# Nanobody substitutions against the immunity protein Imm1

Target, Imm1 from Lentzea (possibly a single domain of the protein): MSELAREFLMYVHTRANDRSAKRECWSYTRGEVTLTLGLGPGVGFALWTDGGSEWITSGGTNEDPVTYETDEETTEDFPAGCEHPIEVIIGVLERFVEHEDRSSDVRWASFRAASTRE

Starting nanobody (VHH): QVQLVESGGGLVQAGGSLRLSCAASGFTLSVWRMEWYRQAPGKEREGVASIARFGHGTRYADSVKGRFTISRDNAKNTVYLQMNSLKPEDTAVYYCNVKNGGSFGGPEDYWGQGTQVTVSA

The two are predicted to dock like this:
Amino acid sequence: MSELAREFLMYVHTRANDRSAKRECWSYTRGEVTLTLGLGPGVGFALWTDGGSEWITSGGTNEDPVTYETDEETTEDFPAGCEHPIEVIIGVLERFVEHEDRSSDVRWASFRAASTRE
Amino acid sequence: QVQLVESGGGLVQAGGSLRLSCAASGFTLSVWRMEWYRQAPGKEREGVASIARFGHGTRYADSVKGRFTISRDNAKNTVYLQMNSLKPEDTAVYYCNVKNGGSFGGPEDYWGQGTQVTVSA
């Protein structure tokens, strides 16, 4: 496991222990795949992006769309059902950093980032 | 390996329009904040337009608001700058830039070679 992967894992564990955590996003890239984690108070989601395909965790606990800060002063709504207990999301990250695999221990649905048109 | 290739520049009369393209390779463009900058001779490089990760959030320099539009086509891994109502003061080399945003293992800040835009009176 690379030093960068270890550093990110430690950061995520720190955020997982923060019961007052604000919902924010952090990304980890390995090769052409980026895993984006939404990290909130005891919950989170994972978004898998490869070659223009985007997949988000599904079958989770939020009944309504949820808002995360994705960039400086910028928020985005993520689908109902995307959030899982933070421990599940940590497992998704661990699978990715160890094996470059999208975890089969959680359900995924197609996610389409909005395209901006003129 | 990360690359950004700007195109679409050229010579245009004041009041005209151009559409710049920035094709990205080596990373998925939609994950990262993408920005357009420009640099006129003898001036510092300045920010022109910005588009947020994943979403529709856009920001513009005051000097181009209402005239320029940044957009993204995820299927083509490309960001655009539509420039309307061009003025001679818009003359510059235009660059696109990817911002890491504090992520782990993403693209380092990278600048393309730029594309020249020249607006004649």

The site centers on strands of the target, including E24 to T29, T34, T36, L47 and T49, with helix residues L4, E7, F8 and Y11 alongside. It also takes in a stretch rich in acids and threonines from E69 to F78, and a loop near the C terminus. The starting nanobody meets it with all three CDR loops.

Structures and outcomes alike are computed, with each effect taken from a comparison of predicted interfaces and none from measurement. Residues are numbered sequentially along each chain, without an antibody numbering scheme. Each round is compared with the parent sequence, the best design up to that point.

## Round 1: R53M

With R53M in CDR2, the modelled interface deteriorates. The parent's arginine hydrogen bonds to target S27 and the backbone of T70, and lies against T70 and D71. The variant has no reliable placement. Methionine offers length without charge or hydrogen bond donors, probably a poor trade on this polar surface.

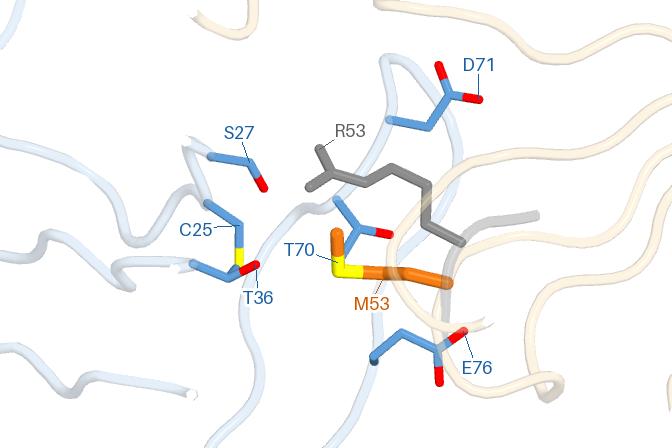
R53M near target S27, T70 and D71, with the old side chain in gray, the new one in orange and target residues in blue. Only one of the repeated predictions is pictured each time, with dashes for its possible hydrogen bonds; the text follows the consensus of the predictions, so the two can differ.

## Round 2: G105Y

Predicted binding is weaker with G105Y in CDR3. The glycine only grazes target L4 and T29, and with tyrosine the binding mode becomes uncertain. The loop may need the small size or backbone freedom of glycine here.

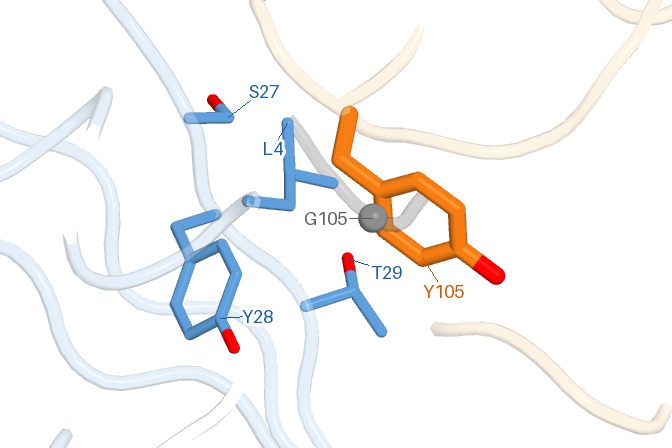
G105Y with target L4, S27, Y28 and T29.

## Round 3: F54Y

F54Y in CDR2 has a negative predicted effect. The phenylalanine rests on target T36, L47 and T70, whereas the tyrosine variant cannot be placed with confidence. The added hydroxyl may be hard to accommodate among these methyl-bearing side chains.

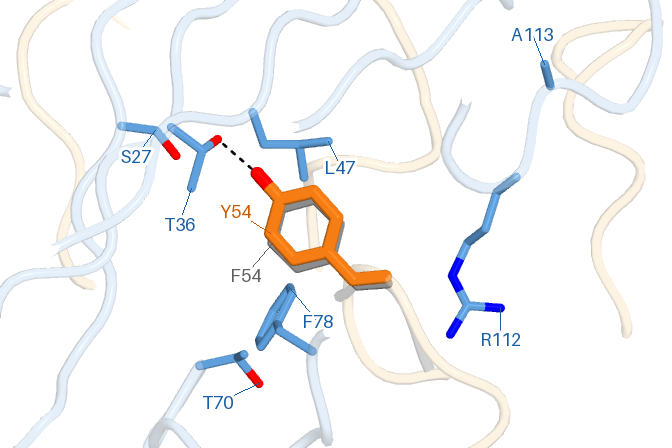
F54Y among target T36, L47, T70 and F78.

## Round 4: V31Q

V31Q in CDR1 leaves the modelled interface about level. Glutamine keeps valine's packing on target T34 and T49 and adds a hydrogen bond to T34. CDR2 gains contacts with target E76, while binder T28 loses its contact with target T49. These changes bring no net advantage, so valine stays.

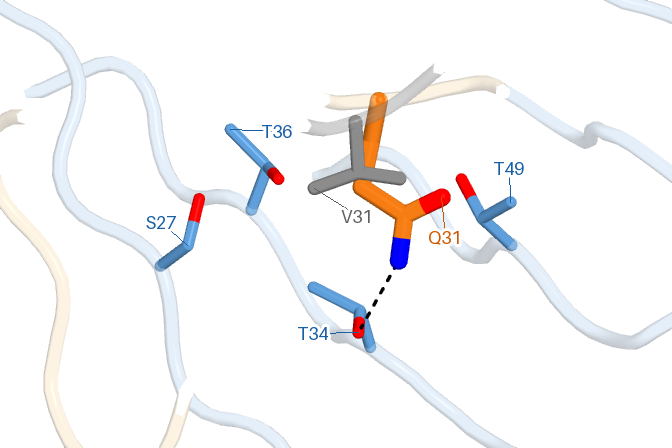
V31Q beside target T34 and T49.

## Round 5: F104T

The modelled interface deteriorates with F104T in CDR3. The parent's ring packs against target L4, E7, F8 and Y28, and its backbone hydrogen bonds to the backbone of target S27 and T29. No dependable pose emerges for threonine, which is probably too small to cover this largely hydrophobic patch.

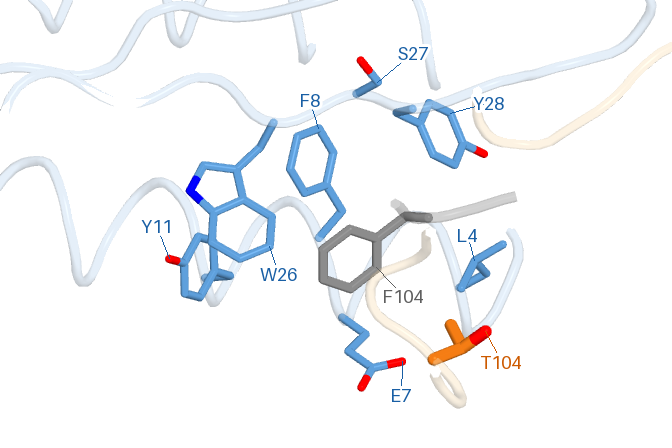
F104T, with the variant laid onto the earlier design's pose, near target L4, E7, F8, Y11 and Y28.

## Round 6: F54Q

F54Q weakens predicted binding. An amide replaces the ring that lay on target T36, L47 and T70, and the complex is no longer confidently modelled. Together with the tyrosine result, this suggests that polar tips suit the position poorly.

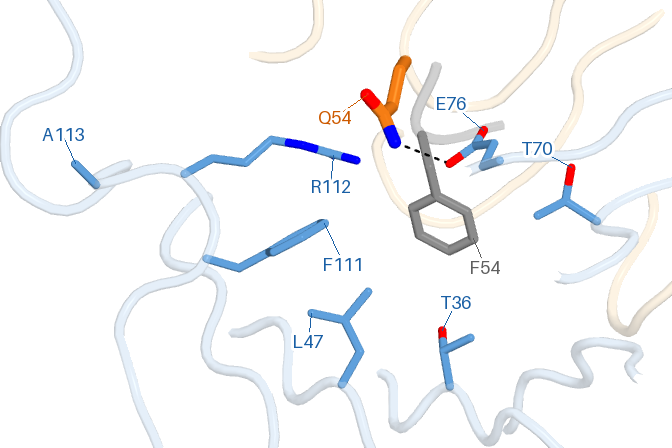
F54Q with target T36, L47, T70 and E76.

## Round 7: A52T/F54M/G55H

For A52T/F54M/G55H, all in CDR2, the predicted effect is negative. In the parent, A52 touches target T74, F54 sits on T36, L47 and T70, and G55 brushes E76. The variant's placement is too uncertain to read new contacts, and the loss cannot be assigned to any one substitution.

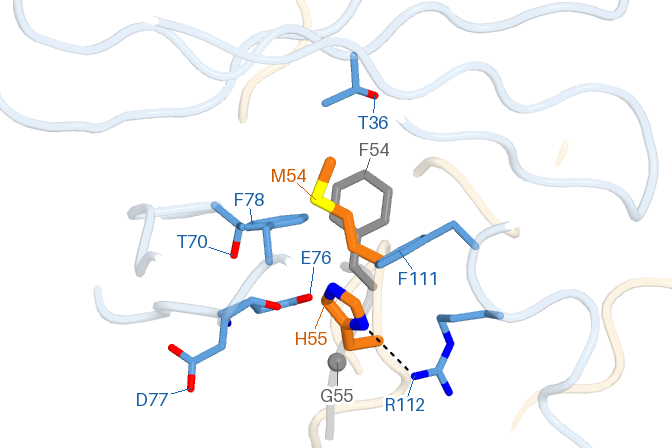
F54M and G55H near target T36, T70, E76 and F78.

## Round 8: V31L

Predicted binding is weaker with V31L. Valine packs on target T34 and T49, but the leucine variant settles into no clear pose. Size alone is an unlikely cause, since glutamine is tolerated, and the contacts offer no explanation.

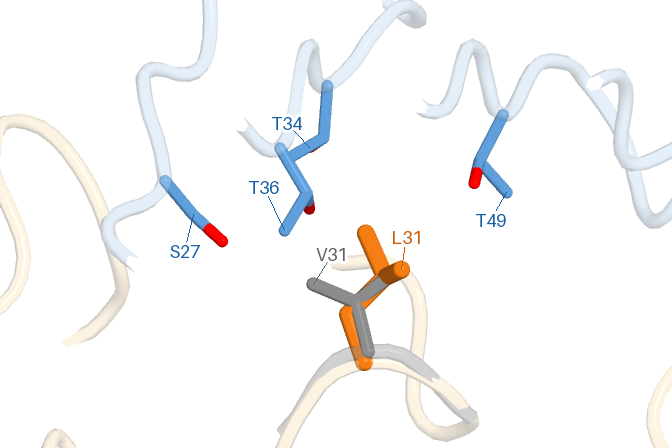
V31L with target S27, T34, T36 and T49.

## Round 9: F54M/G101T/G102K

The modelled interface improves with F54M/G101T/G102K. In CDR2, methionine keeps the packing on target T36 and T70 and exchanges L47 for C25. In CDR3, two glycines that made little contact give way to side chains that engage the target. Binder T101 hydrogen bonds to target D71. Binder K102 forms a salt bridge with target E24, lies against W26 and D71, and makes a backbone hydrogen bond with the backbone of S27.

Binder F104 also gains target W26, while binder R53 loses its hydrogen bond to the backbone of target T70. A hydroxyl and a positive charge plausibly complement the acidic surface, though the three contributions cannot be separated. All three substitutions enter the parent sequence.

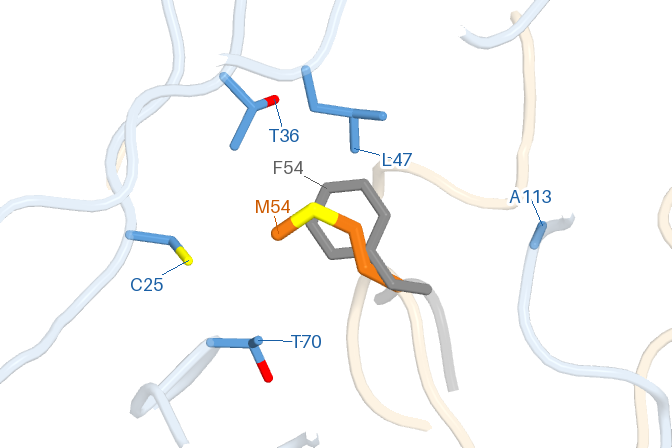
F54M among target C25, T36, L47 and T70.

## Round 10: S103D

S103D in CDR3 makes predicted binding much weaker. Serine only lightly touches target W26 and S27, yet aspartate leaves the complex without a trustworthy pose. A negative charge may be unwelcome on this acidic target, or it may disturb the loop between binder K102 and F104.

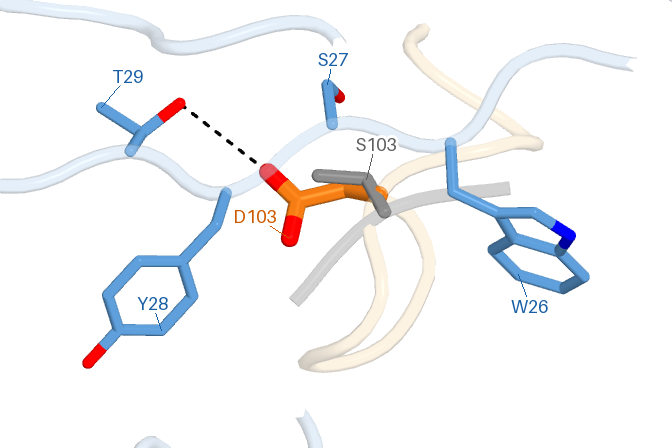
S103D beside target W26, S27, Y28 and T29.

## Round 11: G55L

The predicted effect of G55L is negative. Leucine packs on target E76, which glycine only skims, but binder framework residue R72 loses its backbone hydrogen bond with target T116. Added bulk at this turn may cost more nearby than it gains locally.

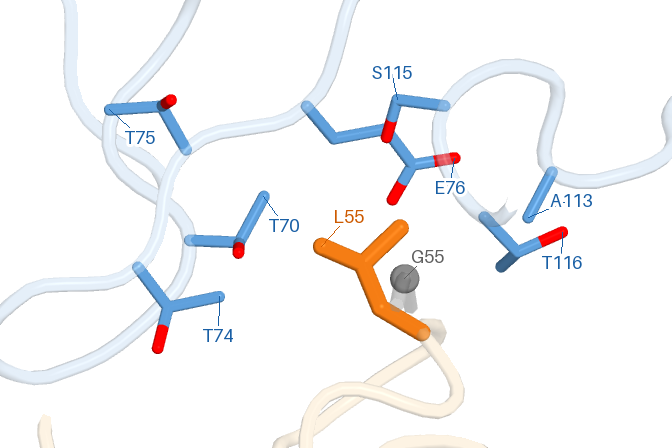
G55L near target T74, E76 and T116.

## Round 12: A52I

With A52I, predicted binding is essentially unchanged. Isoleucine retains alanine's contact with target T74 and reaches E76. Binder W32, N100 and T101 also gain contacts, with target E76, S27 and E72 respectively. More contact does not amount to a better interface here, and alanine is kept.

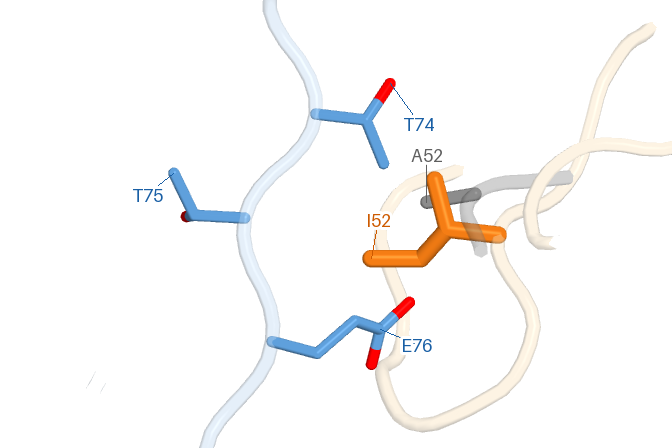
A52I, with the old binder laid onto the new pose, beside target T74, T75 and E76.

## Round 13: V31F

V31F has a neutral predicted effect. In this parent, valine packs only on target T49; phenylalanine covers T34 as well, and the pose shifts. Binder R33 gains a salt bridge with target E72, and binder R53 gains hydrogen bonds to the backbone of target C25 and T70. The backbone link between binder R72 and target T116 is lost. Gains and losses may cancel, and the parent sequence stands.

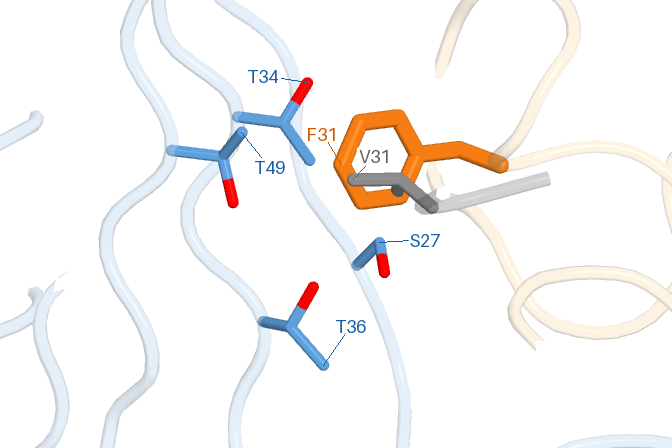
V31F over target T34, T36 and T49.

## Round 14: V31I

Predicted binding is stronger with V31I. Isoleucine extends valine's contact with target T49 to include T34, with no other contacts gained or lost. Glutamine and phenylalanine reach both threonines without benefit, and leucine fares worse, so shape may be the distinction: isoleucine keeps valine's branch next to the backbone and adds one carbon. V31I is carried forward.

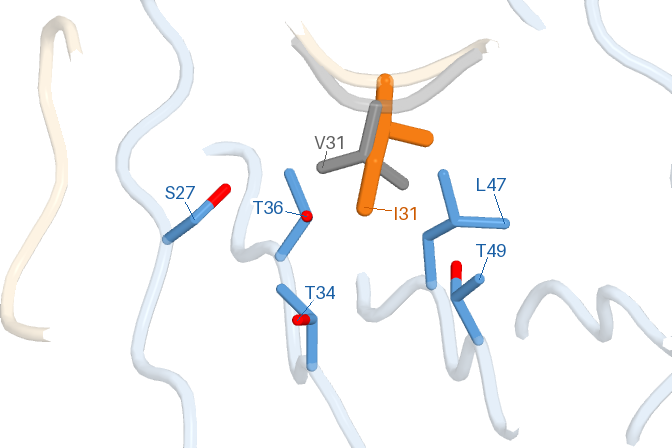
V31I with target T34, T36, L47 and T49.

## Round 15: A52L/R53I/M54Y

The modelled interface deteriorates sharply with A52L/R53I/M54Y. Leucine keeps target T74 but loses D71. Isoleucine retains only packing on target T70, giving up arginine's hydrogen bonds and its contact with D71. Tyrosine leaves target C25 and T36, keeps T70, and adds L47, E76, F78, F111 and backbone hydrogen bonds to E76 and A114.

Although CDR3 gains contacts, binder H56 and N74 lose hydrogen bonds to the target. Both removing R53 and placing tyrosine at 54 were unfavorable alone, so either could contribute.

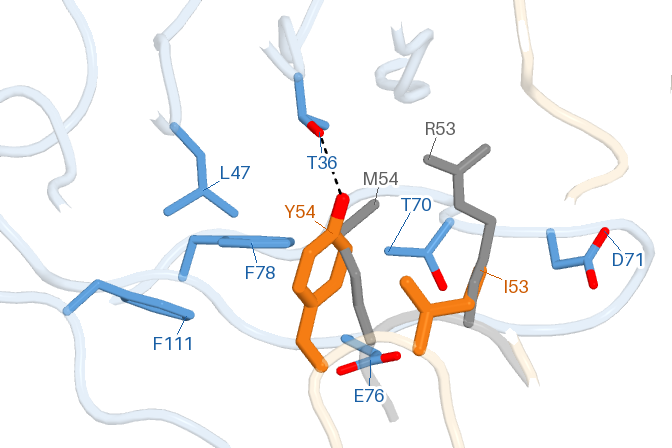
M54Y and R53I with target L47, T70, D71, E76, F78 and F111.

## Round 16: G106S

G106S in CDR3 has a large negative predicted effect. Glycine just touches target T29, while serine makes no consistent contact, and the pose shifts. Binder I31 loses target T49, R53 loses its backbone hydrogen bond to T70, and M54 trades T36 for E76. Such distant changes suggest that the glycine supports a loop shape on which the whole placement depends.

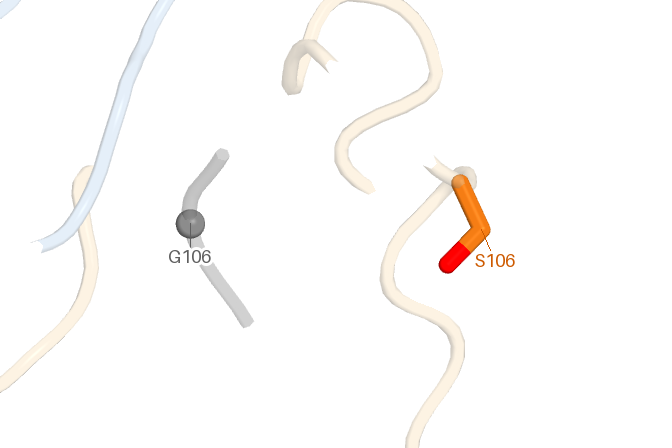
G106S, with the old binder laid onto the new pose and no target residue close enough to be drawn.

## Round 17: R53Q

Predicted binding is far weaker with R53Q. Glutamine still packs on target T70 but loses the hydrogen bonds to S27 and T70 and the contact with D71. Binder I31, A52 and M54 lose packing too, despite some new contacts for M54 and N100. Since neither methionine nor glutamine can stand in, the position probably needs arginine's combination of reach, charge and donors.

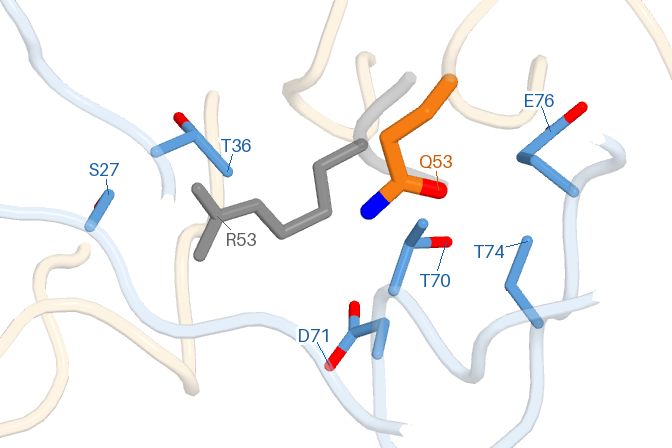
R53Q near target S27, T70 and D71.

## Round 18: A52T

The modelled interface improves greatly with A52T. Alanine packs on target D71 and T74; threonine keeps T74 and hydrogen bonds to E76. Binder M54 gains packing on target L47 and a backbone hydrogen bond to E76. Binder R53 now bonds to the backbone of target T70 in place of bonding to that residue through its own backbone. It loses packing on D71, and binder I31 loses target T49.

Isoleucine also reached E76 without benefit, which points to the hydroxyl as the useful feature. Threonine was part of the unfavorable round 7 combination, but that had other substitutions and a different parent. A52T joins the parent sequence.

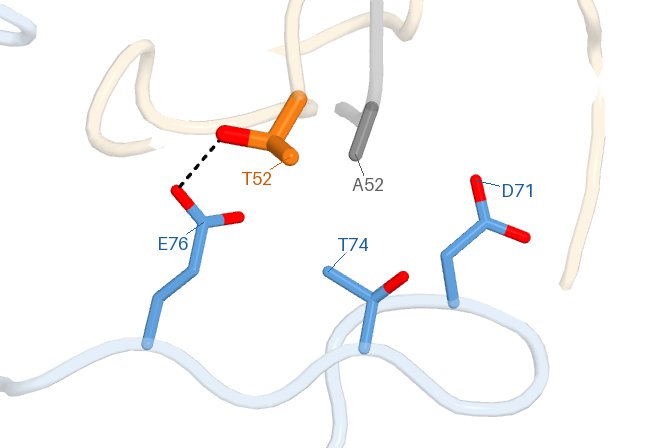
A52T with target D71, T74 and E76.

## Round 19: T28N/S30Q/S103D

T28N/S30Q/S103D weakens predicted binding greatly. In the parent's CDR1, T28 packs on target T49 and G51 and hydrogen bonds to the G51 backbone, while S30 hydrogen bonds to target E54. Their replacements make only glancing contacts, as does aspartate at 103. The pose shifts, binder R53 loses packing on target T70, and binder M54 loses L47 and its hydrogen bond to E76. S103D was very unfavorable alone, so the cost of the CDR1 pair is unresolved.

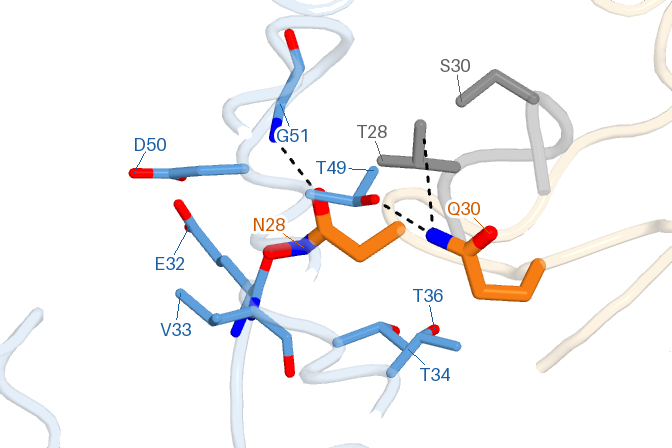
T28N and S30Q near target T34, T49 and G51.

## The resulting design: V31I/A52T/F54M/G101T/G102K

The best design overall comes from round 18. Its modelled interface is confidently placed and far better than that of the starting nanobody.

Final sequence: QVQLVESGGGLVQAGGSLRLSCAASGFTLSIWRMEWYRQAPGKEREGVASITRMGHGTRYADSVKGRFTISRDNAKNTVYLQMNSLKPEDTAVYYCNVKNTKSFGGPEDYWGQGTQVTVSA

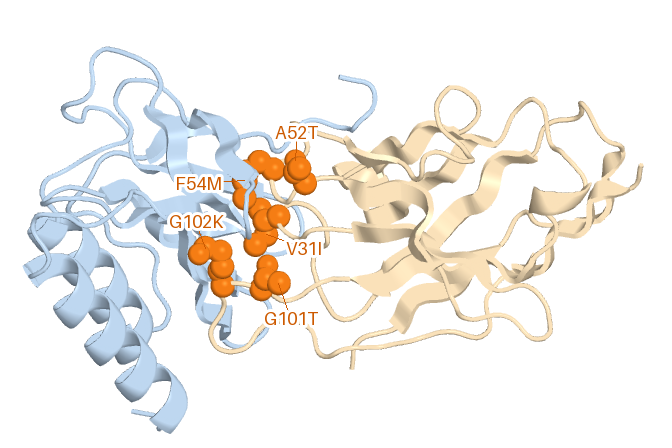
The whole final complex, with the target in pale blue, the binder in pale orange and side chains that differ from the start as orange spheres.

## What the predictions favor against Imm1

In CDR3, the predictions favor a large hydrophobic ring at 104, where phenylalanine covers target L4, E7, F8, Y11 and W26. The backbone of binder residues 102 and 104 pairs with the target strand at S27 and T29. Threonine at 101 and lysine at 102 complement target D71 and E24, though their support comes only from a combination with F54M.

In CDR2, the preference is for a small hydroxyl-bearing side chain at 52 to bond with target E76, and arginine at 53 to reach S27 and T70. Position 54 appears to suit a nonpolar side chain, with methionine finally resting on target L47, E76, F78 and F111. The backbone from binder 53 to 56 also bonds to E76.

In CDR1, isoleucine is favored at 31, against target T34. Binder T28, S30 and R33 provide polar links to target G51, E54 and D71, although none was tested alone.

The predictions argue against replacing R53, shrinking F104, placing aspartate at 103, leucine at 31, or tyrosine or glutamine at 54. They also favor keeping the glycines at 55, 105 and 106, where every side chain tried gave weaker predicted binding.